# Side-chain swaps in a nanobody against a MoaD/ThiS family protein

The target was a MoaD/ThiS family protein from Candidatus Thiodiazotropha endoloripes.

Target sequence: MGYQRQASEHQNRSIKLFYFAWLANKTGKQSEEIELPQSVTTIAELLKLLSMRRPEIAPVFDEALLRPIVNKQFAELFTHLDHGDEVALVPNQPTPPATADI

Starting nanobody, numbered sequentially rather than by an antibody scheme: QVQLVESGGGLVQAGGSLRLSCGASGTTDGIIIMGWYRQASGKQRELVASILGDGSTEYADSVKGRFTISRDNAKNTVYLQMNSLKPEDTAVYYCKAESLYGGEQYDYWGQGTQVTVSS

All structures were computed rather than measured, as was each swap's effect on binding.

## CDR3 and CDR2 at the target's polar groups

The first design, G103A in CDR3, was expected to be a far weaker binder than the starting nanobody, which served as the reference. The glycine backbone had hydrogen-bonded to target K16, but with alanine the nanobody could not be placed reliably. Glycine allows backbone angles and close approaches that other residues do not, and the loop may have needed that freedom.

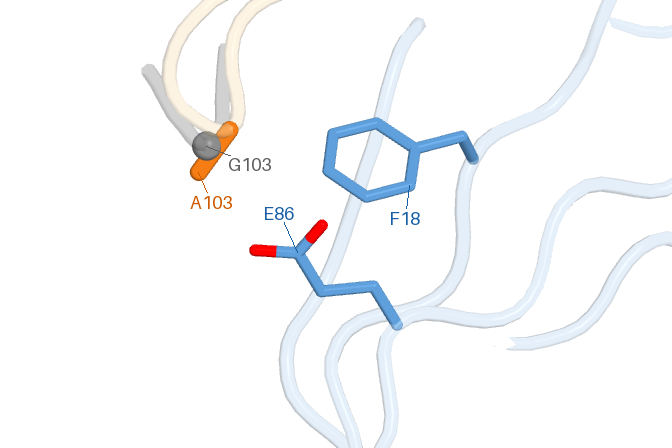
G103A near target F18 and E86, with the old residue in gray, the new side chain in orange and target residues in blue. Only one of the repeated predictions is pictured each time, with dashes for its possible hydrogen bonds; the description keeps to bonds found in a majority of the models.

E98L, also in CDR3, gave a much weaker predicted binder. The glutamate had rested against target F20 while hydrogen-bonding to the backbone of target A21. Leucine could in principle cover a ring but has no side-chain acceptor for that bond, which may be why no dependable complex emerged.

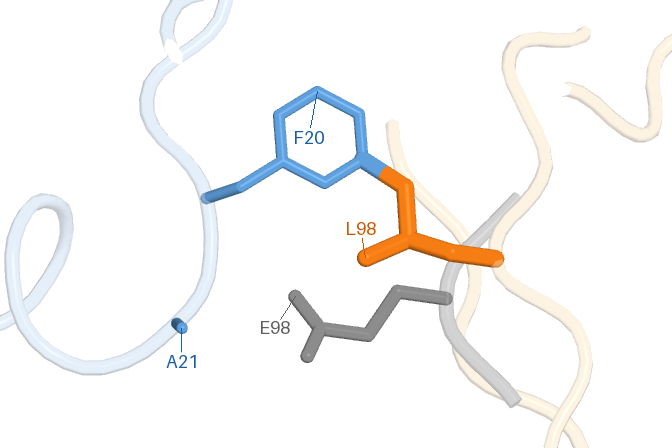
E98L beside target F20 and A21.

With E104F, further along the loop, expected binding was about unchanged, and the reference stayed. A salt bridge to target K16 gave way to a phenylalanine that only grazed target K16 and F18. Since so little replaced it, the charge pair probably contributed little, as is common where water competes for both partners.

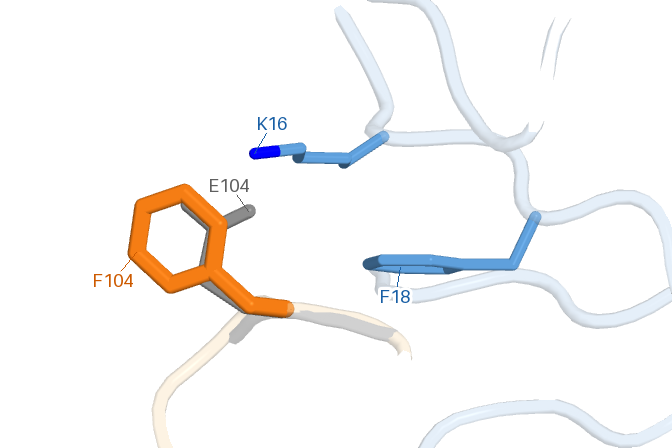
E104F with target K16 and F18.

The CDR2 swap S56A was expected to bind about as well as the reference and was not kept. Serine had hydrogen-bonded to target R67, which alanine merely brushed. The hydroxyl seemed dispensable, perhaps because binder D54 already supplied that arginine with a charged partner.

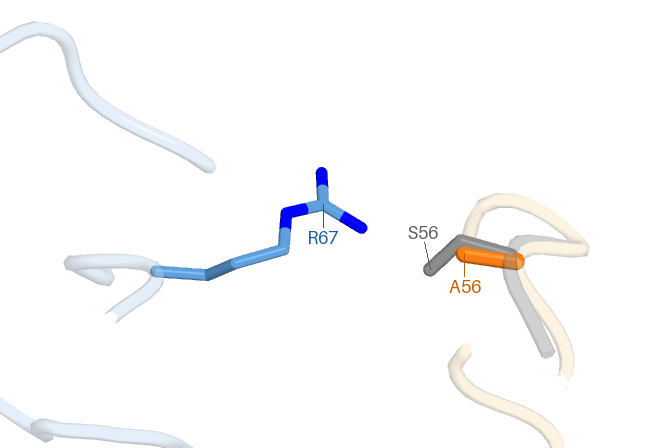
S56A next to target R67.

Back in CDR3, E98Q was expected to make a far weaker binder. Glutamine is nearly the same shape as glutamate, yet the arrangement against target F20 and A21 gave way to an uncertain pose. Size and polarity were apparently not enough. A charged carboxylate may have been the better acceptor for the target backbone.

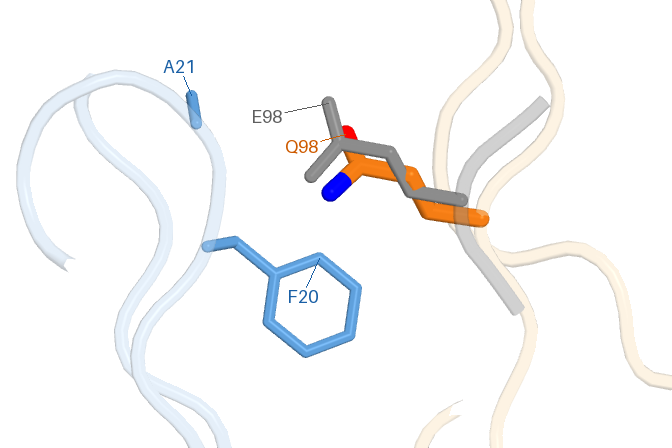
E98Q alongside target F20 and A21.

A much weaker binder was also predicted for D54P in CDR2. The aspartate had formed a salt bridge with target R67 and lain against target F74, whereas the proline design had no trustworthy placement. Proline both removes the charge and constrains the backbone, so the two possible costs could not be separated.

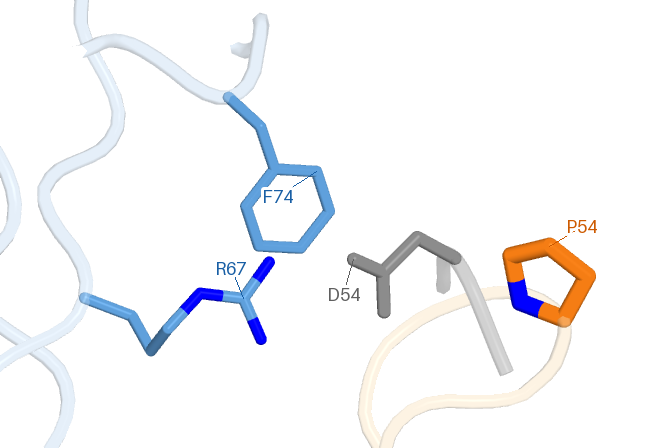
D54P laid onto the reference pose, with target R67 and F74.

## Around target F20, V90 and P94

The design carrying Q105E in CDR3 was expected to be a weaker binder. Glutamine had packed against target F20 and hydrogen-bonded to the backbone of target Y19. Glutamate lay against both F18 and F20 of the target but lost the hydrogen bond. This suggested that the backbone there needed a donor, which an amide supplies and a carboxylate does not.

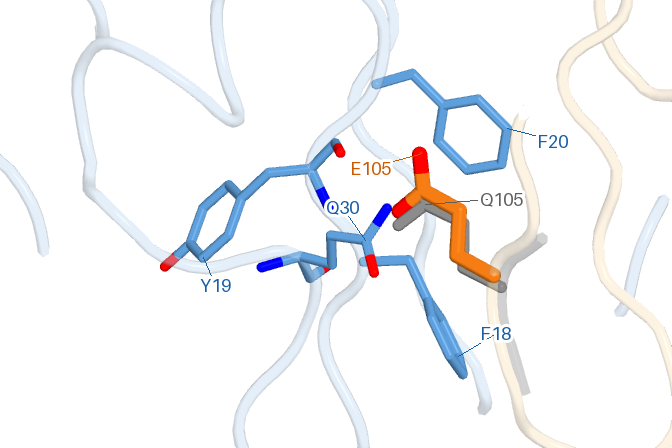
Q105E among target F18, Y19, F20 and Q30.

In CDR1, I33F made for a far weaker expected binder. Isoleucine had sat against target F20 and V90, a hydrophobic surface well suited to a compact aliphatic side chain. Phenylalanine is hydrophobic too, but it left the complex poorly defined, possibly because its broad, rigid ring did not fit the same space.

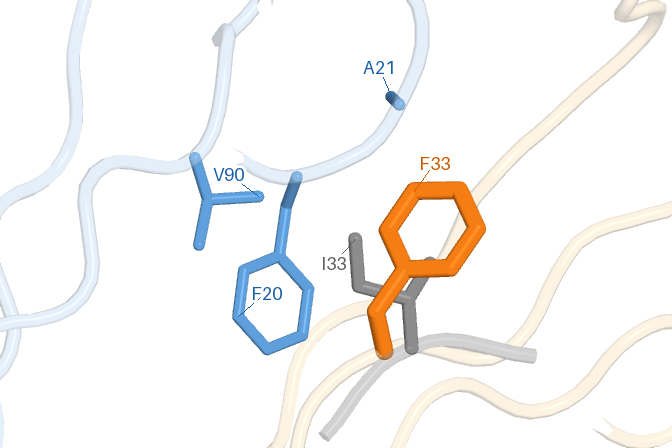
I33F near target F20, A21 and V90.

Y59K in CDR2 was expected to be a stronger binder and became the reference. Tyrosine and lysine each made only glancing contact with target P94, so the contacts did not explain the gain. Subsequent designs carried K59.

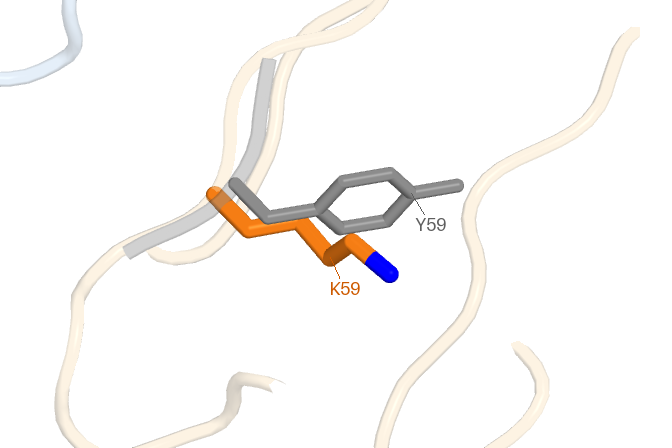
Y59K, with no target residue close enough to be drawn.

Against this new reference, I33R in CDR1 yielded a weaker predicted binder. Arginine left target F20 and V90, reaching instead to the backbone of target P91 and N92 for hydrogen bonds and lying against P94. Other contacts shifted too. Binder I32 picked up target I69, binder L52 traded target V90 for R67, and binder E98 lost its bond to the target A21 backbone. The new polar contacts apparently did not repay the loss of that bond and the original hydrophobic fit.

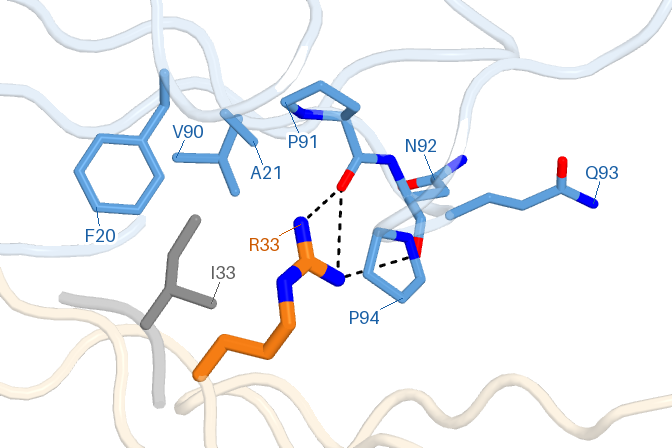
I33R with target F20, A21 and the stretch from V90 to P94.

E98M in CDR3 was expected to bind far more weakly. Methionine offers a flexible chain that might lie along target F20, but it is a poor substitute for the oxygen that bonded to the target A21 backbone, and no reliable pose was found. With leucine and glutamine faring similarly, the carboxylate itself looked like the requirement.

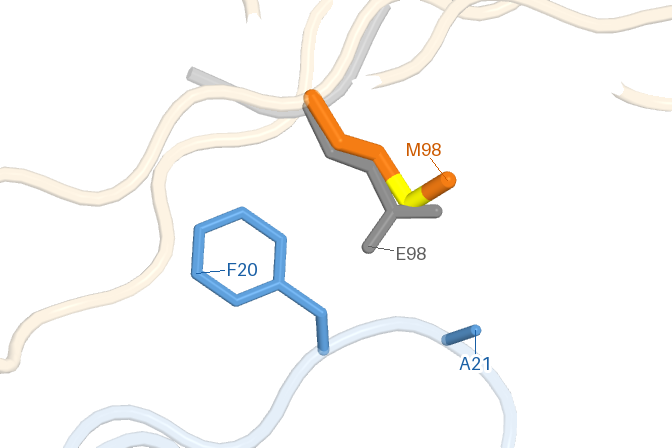
E98M superimposed on the reference pose beside target F20 and A21.

The prediction for G103V, in the same loop, was a much weaker binder. Where the glycine backbone had engaged target K16, valine left the nanobody's placement uncertain. Since even alanine had been poorly tolerated, the likely difficulty was having a side chain at all, through either crowding or backbone strain.

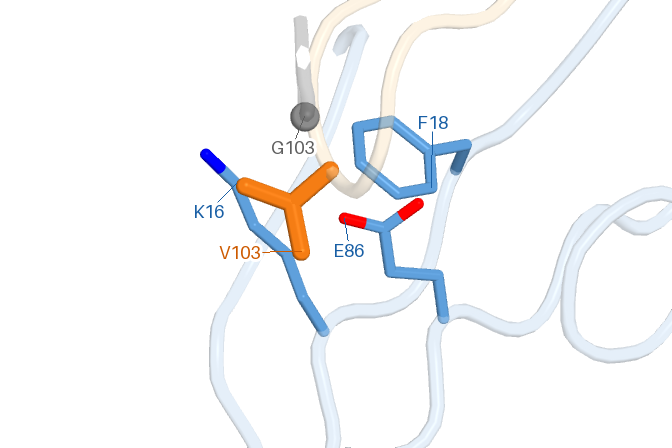
G103V overlaid on the reference pose near target K16, F18 and E86.

## Target F18, F20 and the neighbouring loops

With Q105R in CDR3, the nanobody was expected to be a far stronger binder, and this design, carrying K59 and R105, became the reference. Arginine preserved the hydrogen bond to the target Y19 backbone and the packing against F20, while extending over target F18 and Q30. Binder D107 also gained a hydrogen bond to target Q30. Arginine combines a long packing surface with a donor-rich tip, which plausibly let it do glutamine's job while covering more of the target.

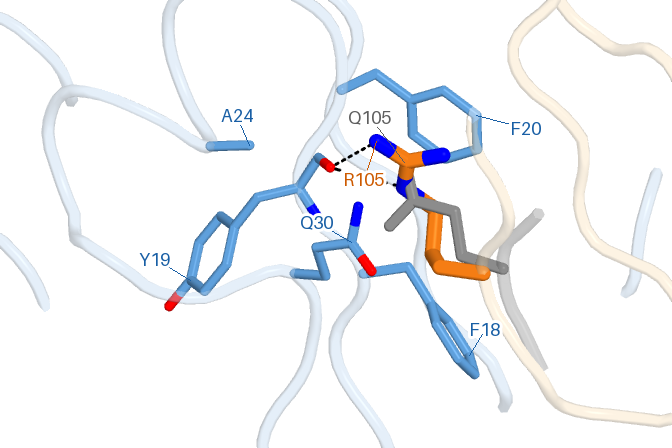
Q105R among target F18, Y19, F20, A24 and Q30.

I32L in CDR1 produced a weaker expected binder. Both isomers rested against target F20, so the contacts offered no clear explanation. Moving the branch point may have subtly altered the fit or the loop's preferred shape.

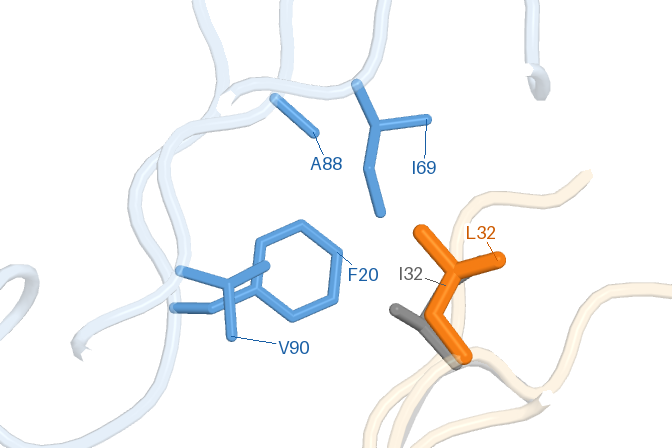
I32L with target F20, I69, A88 and V90.

A far weaker binder was expected from D107S in CDR3. The hydrogen bond to target Q30 disappeared, and the shorter serine found no lasting contact with the target. The losses also spread: binder R105 came off target F18, and binder I33 came off target F20 and V90. The aspartate may therefore have helped seat CDR3 in a way that supported packing beyond its own loop.

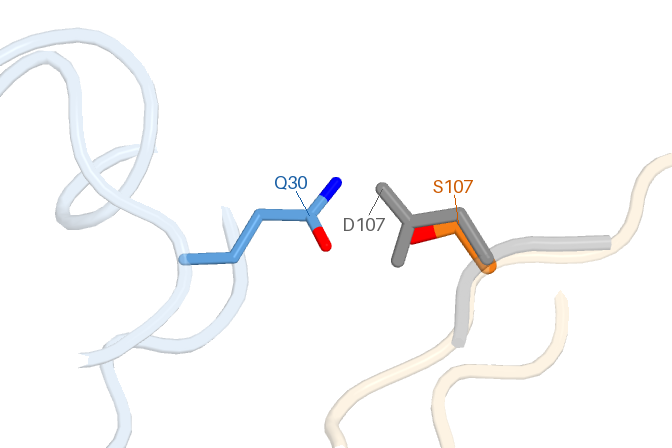
D107S beside target Q30.

R105Y, nearby in CDR3, was likewise predicted to be a much weaker binder. Tyrosine still covered target F18, F20 and Q30, but the bond to the target Y19 backbone was gone, as was the one between binder D107 and target Q30. Packing alone seemed insufficient. Across glutamine, glutamate, arginine and tyrosine, each swap that gave up the Y19 bond lowered predicted binding.

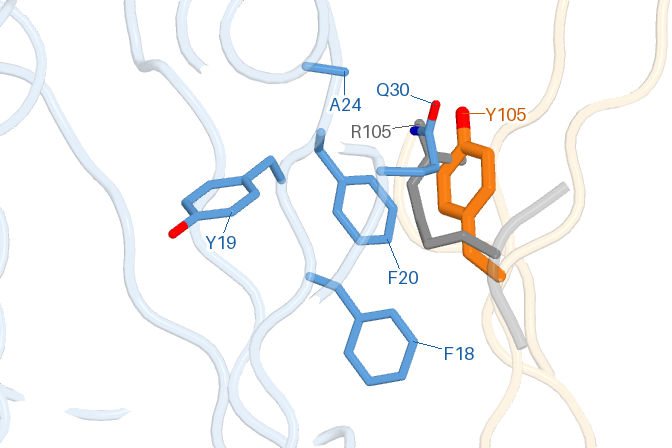
R105Y with target F18, Y19, F20, A24 and Q30.

The CDR3 swap L100I was expected to give a stronger binder, and it joined K59 and R105 in the reference. Leucine had packed against target F18. Isoleucine reached target F20 as well, and its backbone formed a hydrogen bond to target K72. Branching closer to the main chain may have adjusted the loop enough to improve both the packing and the backbone's position.

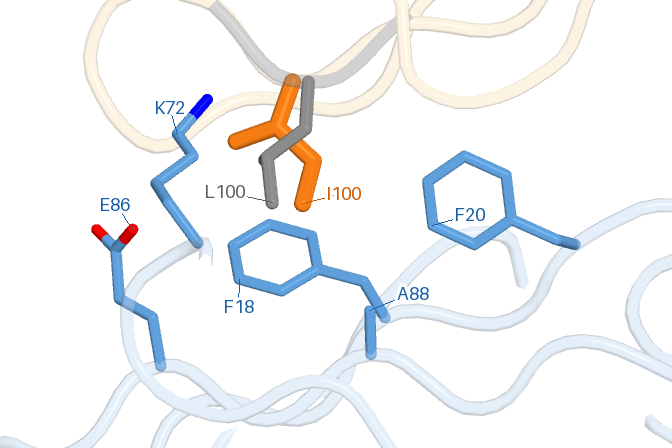
L100I among target F18, F20, K72, E86 and A88.

At the same position, I100R made a far weaker predicted binder and was not adopted. Isoleucine's contacts with target F18, F20 and K72 gave way to a complex with no well-defined arrangement. A long cation was probably ill suited to a spot that had accommodated compact hydrocarbons, particularly with target K16 and K72 nearby.

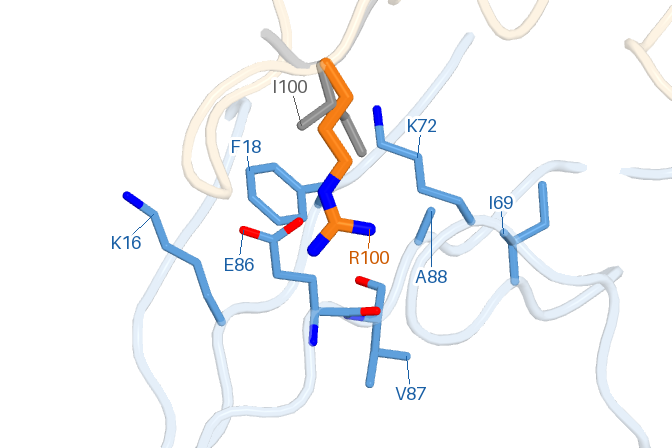
I100R laid onto the reference pose, with target residues including K16, F18, I69, K72 and E86.

## The interface as a whole

The best design combined Y59K, Q105R and L100I. It was expected to be a far stronger binder than the starting nanobody, and its interface was modelled with confidence.

Final sequence: QVQLVESGGGLVQAGGSLRLSCGASGTTDGIIIMGWYRQASGKQRELVASILGDGSTEKADSVKGRFTISRDNAKNTVYLQMNSLKPEDTAVYYCKAESIYGGERYDYWGQGTQVTVSS

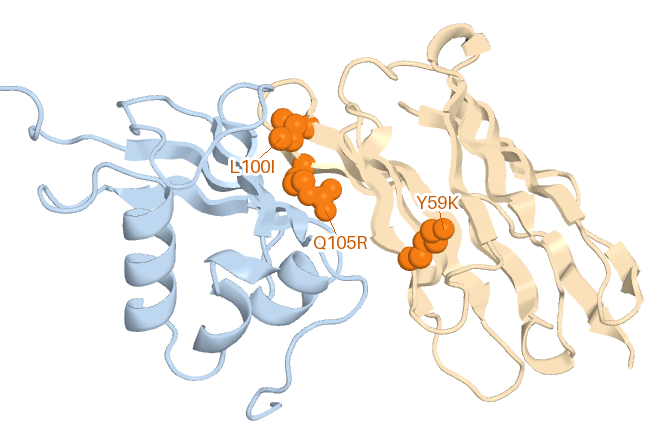
The final complex, with the target in pale blue, the binder in pale orange and the side chains that differ from the start as orange spheres.

The predictions favored a binder that covered the target's strand residues F18, F20 and V90 with compact aliphatic side chains. Isoleucine was the best residue tried at binder positions 32, 33 and 100. Shape appeared to matter as well as hydrophobicity, since even leucine did less well at 32 and 100. Phenylalanine at 33 and arginine at 33 or 100 were disfavored.

Around that patch, the predictions favored specific polar partners for the target's backbone and loops. Binder position 98 called for glutamate, bonded to the target A21 backbone, and none of the neutral replacements tried could stand in. Position 105 did best with arginine, which bonded to the target Y19 backbone while covering the neighbouring rings, with binder D107 engaging target Q30. Glycine was preferred to alanine or valine at 103, and aspartate to proline at 54, opposite target R67. Lysine was favored over tyrosine at 59, for no reason evident in the contacts.

The binder's S56 hydroxyl and E104 charge could each be given up with little predicted effect. The swaps to avoid were those that put bulk or charge into the aliphatic positions, restricted the loops at 54 or 103, or removed the hydrogen bonds to target Y19, A21 and Q30.